The target was the HicB-like antitoxin of toxin-antitoxin system domain-containing protein from Lysobacter.

Target sequence: MQYFAFVERDANRRYSITLPDFPGCVTEATSLSGITDAAQQAVSVHLARCVTPLGKPLRAEMLPPSFDTREGYWMLVDMAPVIETYPPGVGW

Starting antibody Fv, with VH and VL each numbered sequentially: VH: QVQLVQSGAEVKKPGASVKVSCKASGFTFSSRKIHWVRQAPGQRLEWMGWIYRGDGDTIYDAKFQGRVTITRDTSASTAYMELSSLRSEDTAVYYCARLNIAIDALDVWGQGTLVTVSS VL: DIVMTQSPDSLAVSLGERATINCKSSQSLSGNYPYGDYLAWYQQKPGQPPKLLIYWTSIRASGVPDRFSGSGSGTDFTLTISSLQAEDVAVYYCKQSYNKHTFGGGTKVEIK

Modelled complex:
């Protein structure tokens, strides 16, 4: 299950990571290699607070235009590790 | 810890210019995340604009086009708004605010800077 | 060029009662994002900067009490305070972000 993550690098050598499939889900990483783990952790925390069932991953045409690729870039993050360990709601 | 701190109040005469500073701390700074909003006494909030990049790509509301200049100093984590050819109707509190792209909303606001334009 | 119209201009409500604020846009604020339209709500108390309450039409910002809710779609939006508290006395603004940014005229909420 691949989800869009928008990544911006700031002047402080940090990466800001936003996951539009999870409204309000934002996190940071201090290295390129840490982005996937940070995104997965942030989604895990977000899902623990949310009772809404997961929908299908957003398609590119559904992404808000506020995410301007002149200021950052899109990457895909595999959320299988988070989703597979998250117990599904019983009997929805 | 996430803050926007603005420069102090200003009193100006008609025809002058004012430059308000907005220093950011505690978050990933970029100029496209700092918007400027003003509020005249007893009036609605008015969005003024933002700078897309430090290279001069700016987006302003048509009402302020030609009089407003928004700039940044990324090394100082500071945005600036300059308004020229001031008139008495420009008397207002001027706010800087961060656009949080995750929520597409202005989630952190500066304390406001009162600019008074009087003869 | 999107005009935002709020109603009423002012509203007096008894403590514990429901307050309803309406916001209408001159064109649709719907995009392709499925989690909401490009509409936010802000609260402003005297002498203070605005505070974000609701984003994406209906999602509460962090720390905003459950009594605040947003609804609507397209051109018609509503902010509801289910049980008005004394600290909710403020001016409330809607704001569109579909094309640039535009605030509504505000709605003053008072205790009756």
């Amino acid at each position: 299950m691949q989800y869009f993550a928008f990544v911006e690098r700031d002047a402080n050598r940090r990466y800001s990571i936003t996951l539009p499939d999870f409204p309000g889900c934002v996190t940071e990483a201090t290295s390129l290699s840490g982005i996937t783990d940070a995104a997965q952790q942030a989604v895990s925390v977000h899902l623990a607070r949310c009772v809404t069932p997961l929908g299908k991953p957003l398609r590119a045409e559904m992404l808000p235009p506020s995410f301007d690729t002149r200021e950052g870039y899109w990457m895909l993050v595999d959320m299988a590790p988070v989703i597979e360990t998250y117990p599904p709601g019983v009997g929805w | 810890q996430v803050q926007l701190v603005q420069s102090g109040a200003e009193v100006k005469k008609p025809g002058a210019s004012v430059k308000v500073s907005c220093k950011a701390s505690g978050f990933t700074f970029s100029s496209r995340k700092i918007h400027w909003v003003r509020q005249a006494p007893g009036q609605r909030l008015e969005w003024m604009g933002w700078i897309y990049r430090g290279d001069g790509d700016t987006i302003y509301d048509a009402k302020f086009q030609g009089r407003v200049t928004i700039t940044r100093d990324t090394s100082a984590s500071t945005a600036y708004m300059e308004l020229s050819s001031l008139r008495s109707e420009d008397t207002a509190v001027y706010y800087c605010a961060r656009l949080n792209i995750a929520i597409d909303a202005l989630d952190v606001w500066g304390q406001g800077t009162l600019v008074t334009v009087s003869s | 060029d999107i005009v935002m119209t709020q109603s009423p201009d002012s509203l007096a409500v008894s403590l514990g009662e429901r307050a309803t604020i309406n916001c209408k846009s001159s064109q649709s604020l719907s995009g392709n994002y499925p989690y909401g339209d490009y509409l936010a709500w802000y609260q402003q108390k005297p002498g203070q900067p605005p505070k974000l309450l609701i984003y994406w039409t209906s999602i509460r910002a962090s720390g905003v009490p459950d009594r605040f809710s947003g609804s609507g779609s397209g051109t018609d939006f509503t902010l509801t305070i289910s049980s008005l508290q004394a600290e909710d006395v403020a001016v409330y603004y809607c704001k569109q972000s579909y094309n640039k940014h535009t605030f509504g005229g505000g709605t003053k909420v008072e205790i009756k």

All structures and binding changes here were computed, not measured, and reflect how a prediction model rated each variant's interface.

## Mutant 1: VL Y33E and I59K

Combining VL Y33E with I59K sharply decreased predicted affinity. In the starting design, VL Y33 in CDR-L1 had hydrogen bonded to the backbone of target P20 and packed against P20, L58 and P64, while VL I59 in CDR-L2 rested on target P23. The mutant could not be placed reliably. Putting charges against these nonpolar residues was probably costly, though neither substitution could be blamed alone.

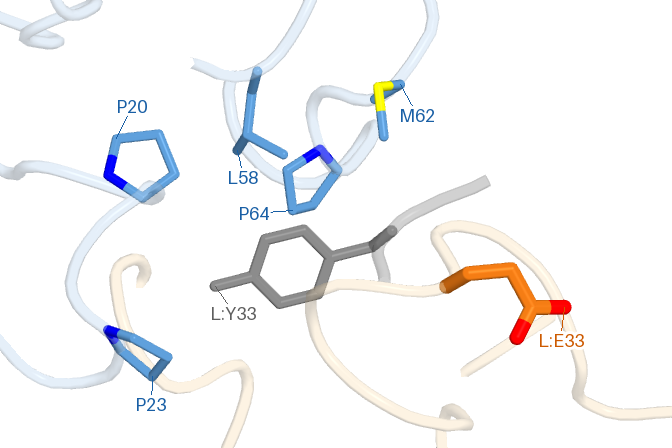
VL Y33E laid onto the earlier pose near target P20, L58 and P64, with the old side chain in gray, the new in orange and target residues in blue. Throughout, dashed lines are the polar contacts of just the one model drawn; the text follows the consensus of the predictions, so the two can differ.

## Mutant 2: VL Y38L

VL Y38L ranked far below the starting design. The CDR-L1 tyrosine had lain against target P65, and with leucine there was no dependable pose. Aromatic rings stack well on proline, so a branched side chain may have been the wrong shape despite being hydrophobic.

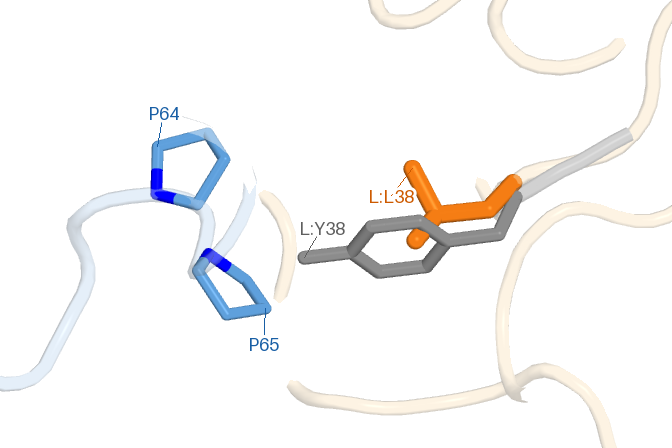
VL Y38L laid onto the earlier pose beside target P64 and P65.

## Mutant 3: VH Y52R and G54S

Together, VH Y52R and G54S were predicted to strengthen binding, and this mutant became the running best. In CDR-H2, VH Y52 had packed on target D68, R70 and E71. The arginine packed on R70, despite bringing like charges close. VH G54 had made no lasting contact, whereas serine hydrogen bonded to target E71 through both backbone and side chain. A hydroxyl suits a carboxylate, making serine a plausible source of the gain, but it was not tested alone.

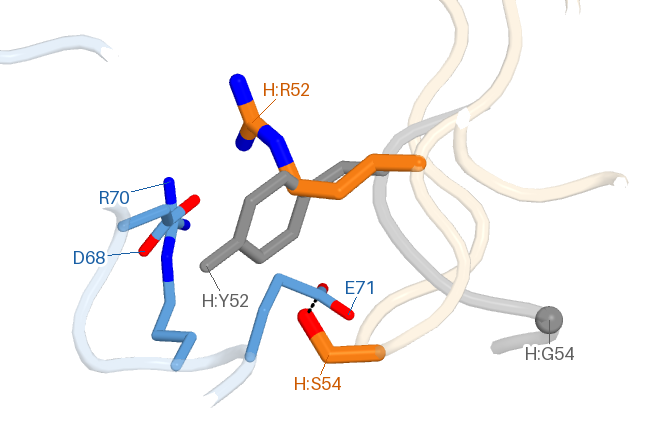
VH Y52R and G54S with target D68, R70 and E71.

## Mutant 4: VH S54G and VL Y33R

With VH S54G and VL Y33R, the design was expected to be a much weaker binder than the running best. No convincing pose emerged. The substitutions removed the serine that bonded to target E71 and the tyrosine that sat among target P20, L58 and P64. Since the starting design had docked with glycine at VH 54, losing the tyrosine seemed the likelier cause.

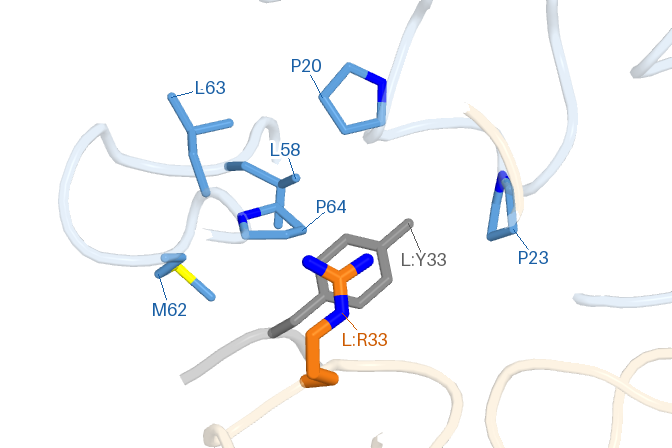
VL Y33R laid onto the earlier pose near target P20, L58 and P64.

## Mutant 5: VH D104L and VL Y35M

The pairing of VH D104L and VL Y35M was predicted to be very harmful. In CDR-H3, VH D104 had only grazed target S66, and leucine packed against it. In CDR-L1, methionine kept the packing of VL Y35 on target D21 and P23 but lost its hydrogen bond to the D21 backbone. Elsewhere, VH K33 gained a hydrogen bond to target S16, and VH R53 lost a salt bridge to target E71. The missing tyrosine hydroxyl may have mattered, although the two substitutions were not separated.

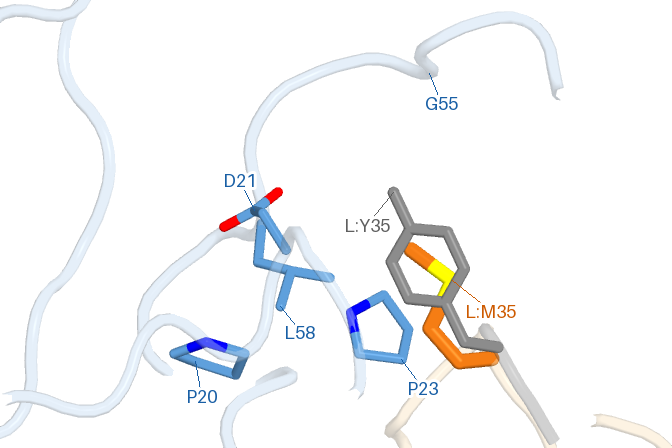
VL Y35M with target P20, D21, P23 and L58.

## Mutant 6: VH I103V

Predicted affinity increased with VH I103V, which joined Y52R and G54S in the running best. Both isoleucine and valine only brushed target G24. However, neighboring VH A102 gained a backbone-to-backbone hydrogen bond with G24, while the salt bridge from VH R53 to target E71 disappeared. The smaller side chain may have let CDR-H3 settle closer to the target's backbone.

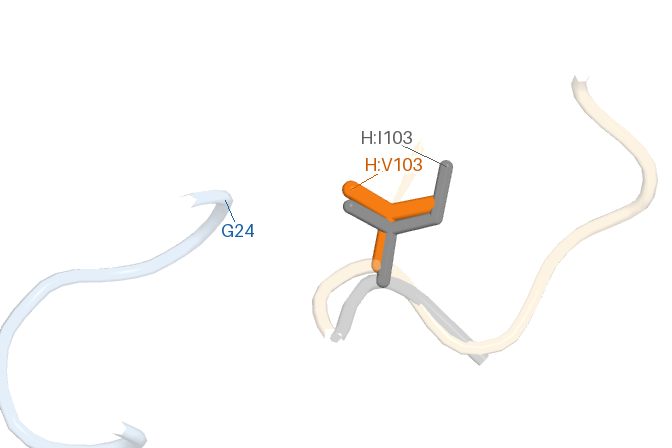
VH I103V beside target G24.

## Mutant 7: VL N32L

VL N32L ranked about level with the running best and was not kept. The CDR-L1 asparagine had hydrogen bonded to the backbone of target E61, and leucine packed on that residue instead. VH K33 also gained a salt bridge to target E8. The asparagine's bond was apparently replaceable.

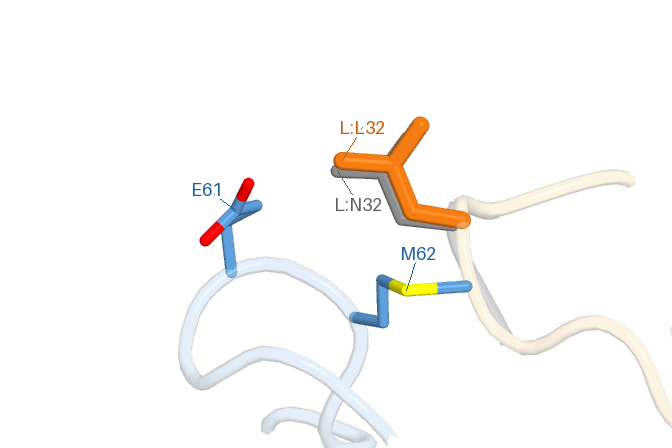
VL N32L with target E61 and M62.

## Mutant 8: VL P34L

Substituting VL P34L was predicted to weaken binding severely. Proline had packed against target L58 and M62, and the leucine mutant had no trustworthy pose. Leucine could in principle suit such nonpolar partners, so the loss probably reflected proline's compact shape or its restraint of CDR-L1 between VL Y33 and Y35.

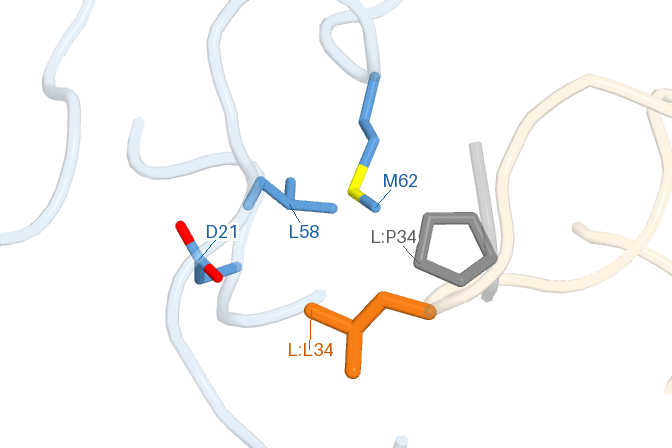
VL P34L with target D21, L58 and M62.

## Mutant 9: VH R52I and A102D

The mutant carrying VH R52I and A102D ranked far lower than the running best. By then, VH R52 made only marginal contact with target D68 and E71. VH A102 had been more closely engaged, packing on target G24 and V26 and bonding to the G24 backbone. The mutant's placement was uncertain. A larger, charged side chain in alanine's snug site was a likely problem, but isoleucine could have contributed.

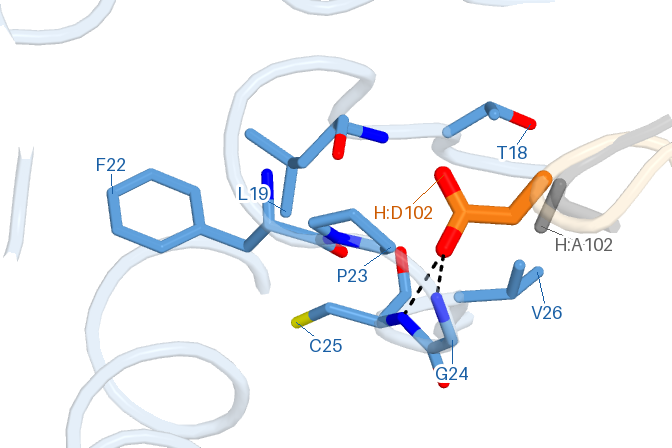
VH A102D with target G24, C25, V26 and nearby residues.

## Mutant 10: VH R32Y

VH R32Y was predicted to be harmless but no improvement, so it was set aside. The CDR-H1 arginine had formed a salt bridge with target E8 and packed on E71, while tyrosine made no consistent contact. Other residues appeared to compensate: VH K33 paired with target E8, VH R53 hydrogen bonded to the backbone of target R9, and VH S54 packed on target E71.

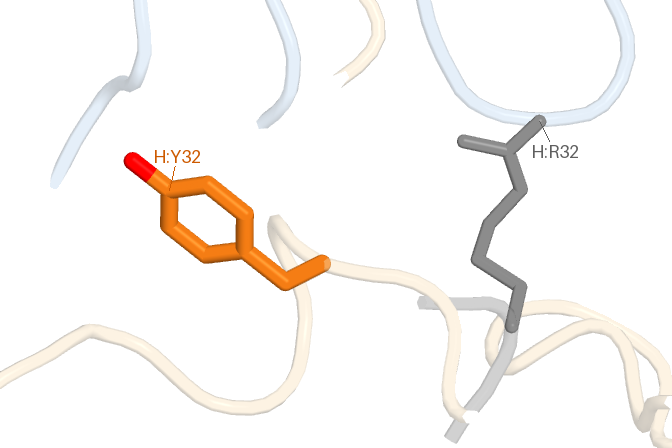
VH R32Y with the old binder laid onto the new pose and no target residue close enough to be drawn.

## Mutant 11: VH T28M

Predicted affinity hardly moved with VH T28M, and the running best stood. In CDR-H1, threonine had packed on target D10 and hydrogen bonded to target E28. Methionine gave up that bond and packed on target D10 and R14. VH R32 gained a hydrogen bond to target S16, and VH R52 and D57 formed salt bridges with target E71 and R70, respectively. These extra contacts brought no net benefit.

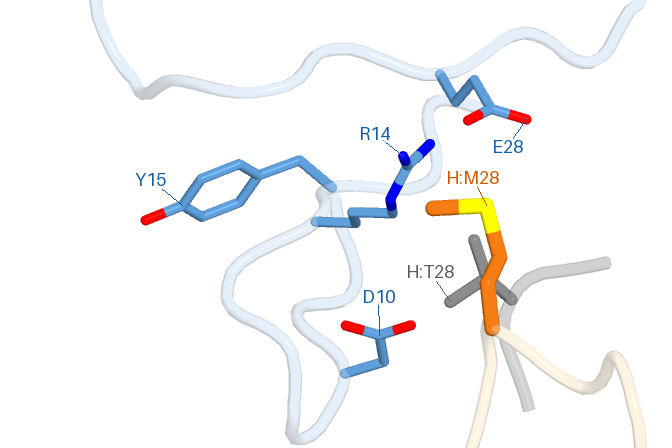
VH T28M with target D10, R14, Y15 and E28.

## Mutant 12: VL Y38H

With VL Y38H, the design was expected to bind about as well as the running best, which stayed unchanged. Tyrosine had only lightly touched target P64 and P65 in that model, and histidine packed on P65. Salt bridges appeared from VH R52 to target E71 and from VH D57 to target R70, while VH A102 lost its bond to target G24. Set against the leucine result, this suggested that a flat aromatic ring was what mattered.

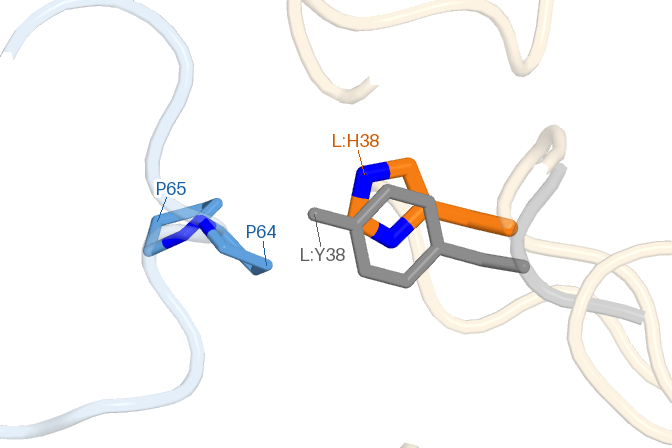
VL Y38H beside target P64 and P65.

## Mutant 13: VH R52H

VH R52H left the ranking essentially unchanged and was not carried forward. Arginine had skimmed target D68 and E71, and histidine similarly skimmed R70 and E71. VH R53 regained its salt bridge to target E71. Arginine itself was evidently not required at this loosely engaged position.

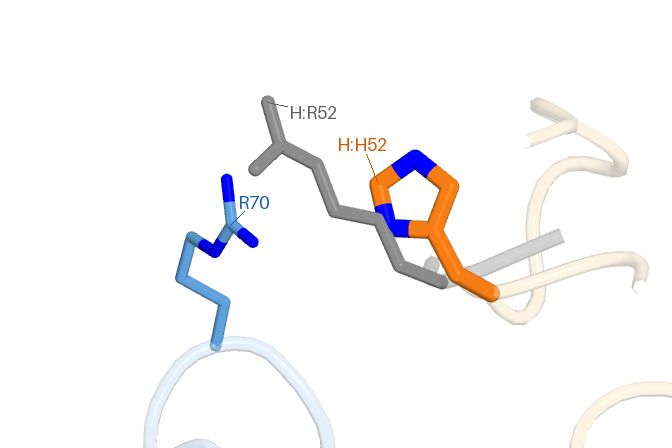
VH R52H near target R70.

## Mutant 14: VH L99F

VH L99F was predicted to be helpful and entered the running best. The CDR-H3 leucine had made no regular target contact, but phenylalanine reached target S66. VH I101 also began packing on S66, and VH D104 hydrogen bonded to it. Farther away, VH R32 gained packing on target E8, while VH T28 lost its packing on target D10. The larger ring probably filled a gap and helped organize CDR-H3 around S66.

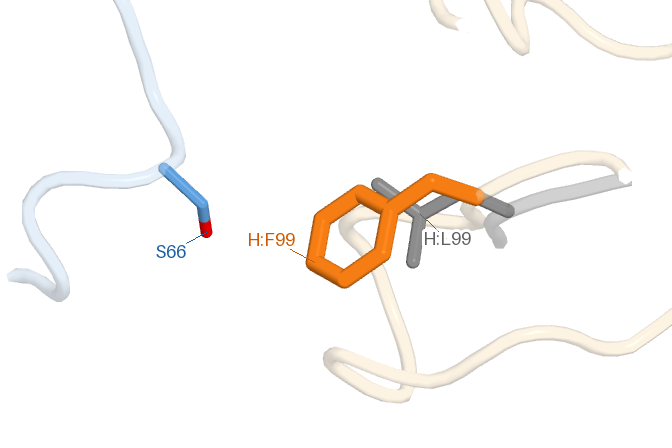
VH L99F with target S66.

## Mutant 15: VL Y33K and Y38P

Introducing VL Y33K and Y38P gave a far weaker predicted binder, and both were dropped. VL Y33 had still bonded to the target P20 backbone and packed on P20, L58 and P64, while VL Y38 lay against target P64 and P65. Without them, no reliable pose was found. Either loss could have sufficed, as both removed a ring from this proline-rich surface, and proline may also have distorted CDR-L1.

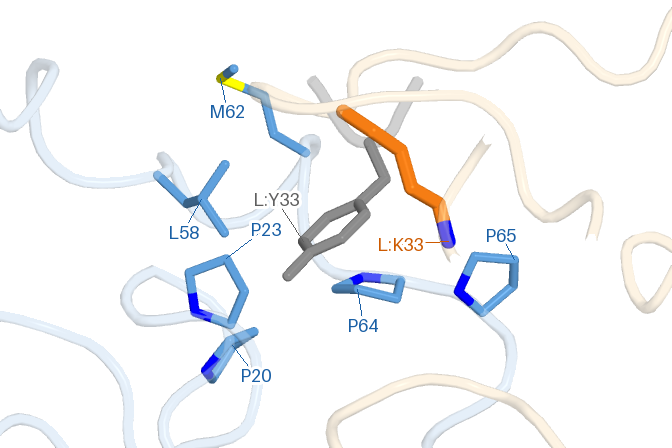
VL Y33K laid onto the earlier pose near target P20, L58, P64 and P65.

## The overall best design

The overall best was mutant 14, carrying VH Y52R, G54S, L99F and I103V with VL unchanged. It ranked far higher than the starting design, and its interface was predicted with confidence.

Final sequence: VH: QVQLVQSGAEVKKPGASVKVSCKASGFTFSSRKIHWVRQAPGQRLEWMGWIRRSDGDTIYDAKFQGRVTITRDTSASTAYMELSSLRSEDTAVYYCARFNIAVDALDVWGQGTLVTVSS VL: DIVMTQSPDSLAVSLGERATINCKSSQSLSGNYPYGDYLAWYQQKPGQPPKLLIYWTSIRASGVPDRFSGSGSGTDFTLTISSLQAEDVAVYYCKQSYNKHTFGGGTKVEIK

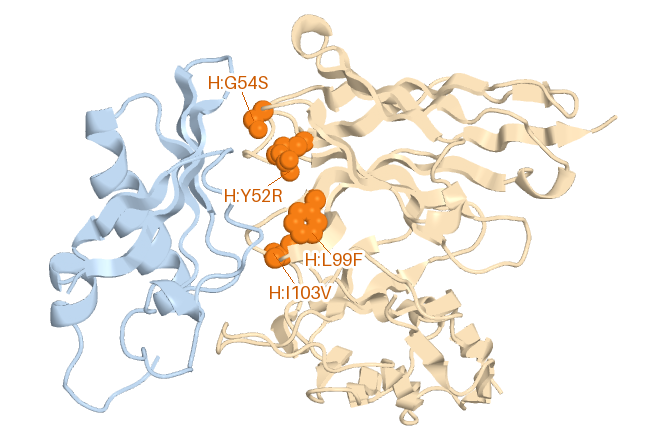
The whole final complex, with the target in pale blue, the binder in pale orange and side chains that differ from the start as orange spheres.

## What the predictions favor against this target

The predictions favored rings against the target's prolines and neighboring nonpolar residues. That meant proline at VL 34 against target L58 and M62, tyrosine or histidine at VL 38 against target P65, and tyrosines at VL 33 and 35, which also bonded to the backbone of target P20 and D21. The case for those last two came only from paired substitutions.

In CDR-H3, they favored phenylalanine at VH 99 near target S66, and small residues at VH 102 and 103 beside target G24. In the best model, VH I101 packed on target F6, S66 and F67, while VH D104 and S54 supplied polar partners for target S66 and E71. VH 28, 32 and 52 and VL 32 each tolerated a different side chain.

The substitutions to avoid were leucine at VL 34 or 38 and, on less direct evidence, charges at VL 33 or VH 102 and loss of the tyrosine at VL 35. Extra salt bridges elsewhere did not reliably raise predicted affinity.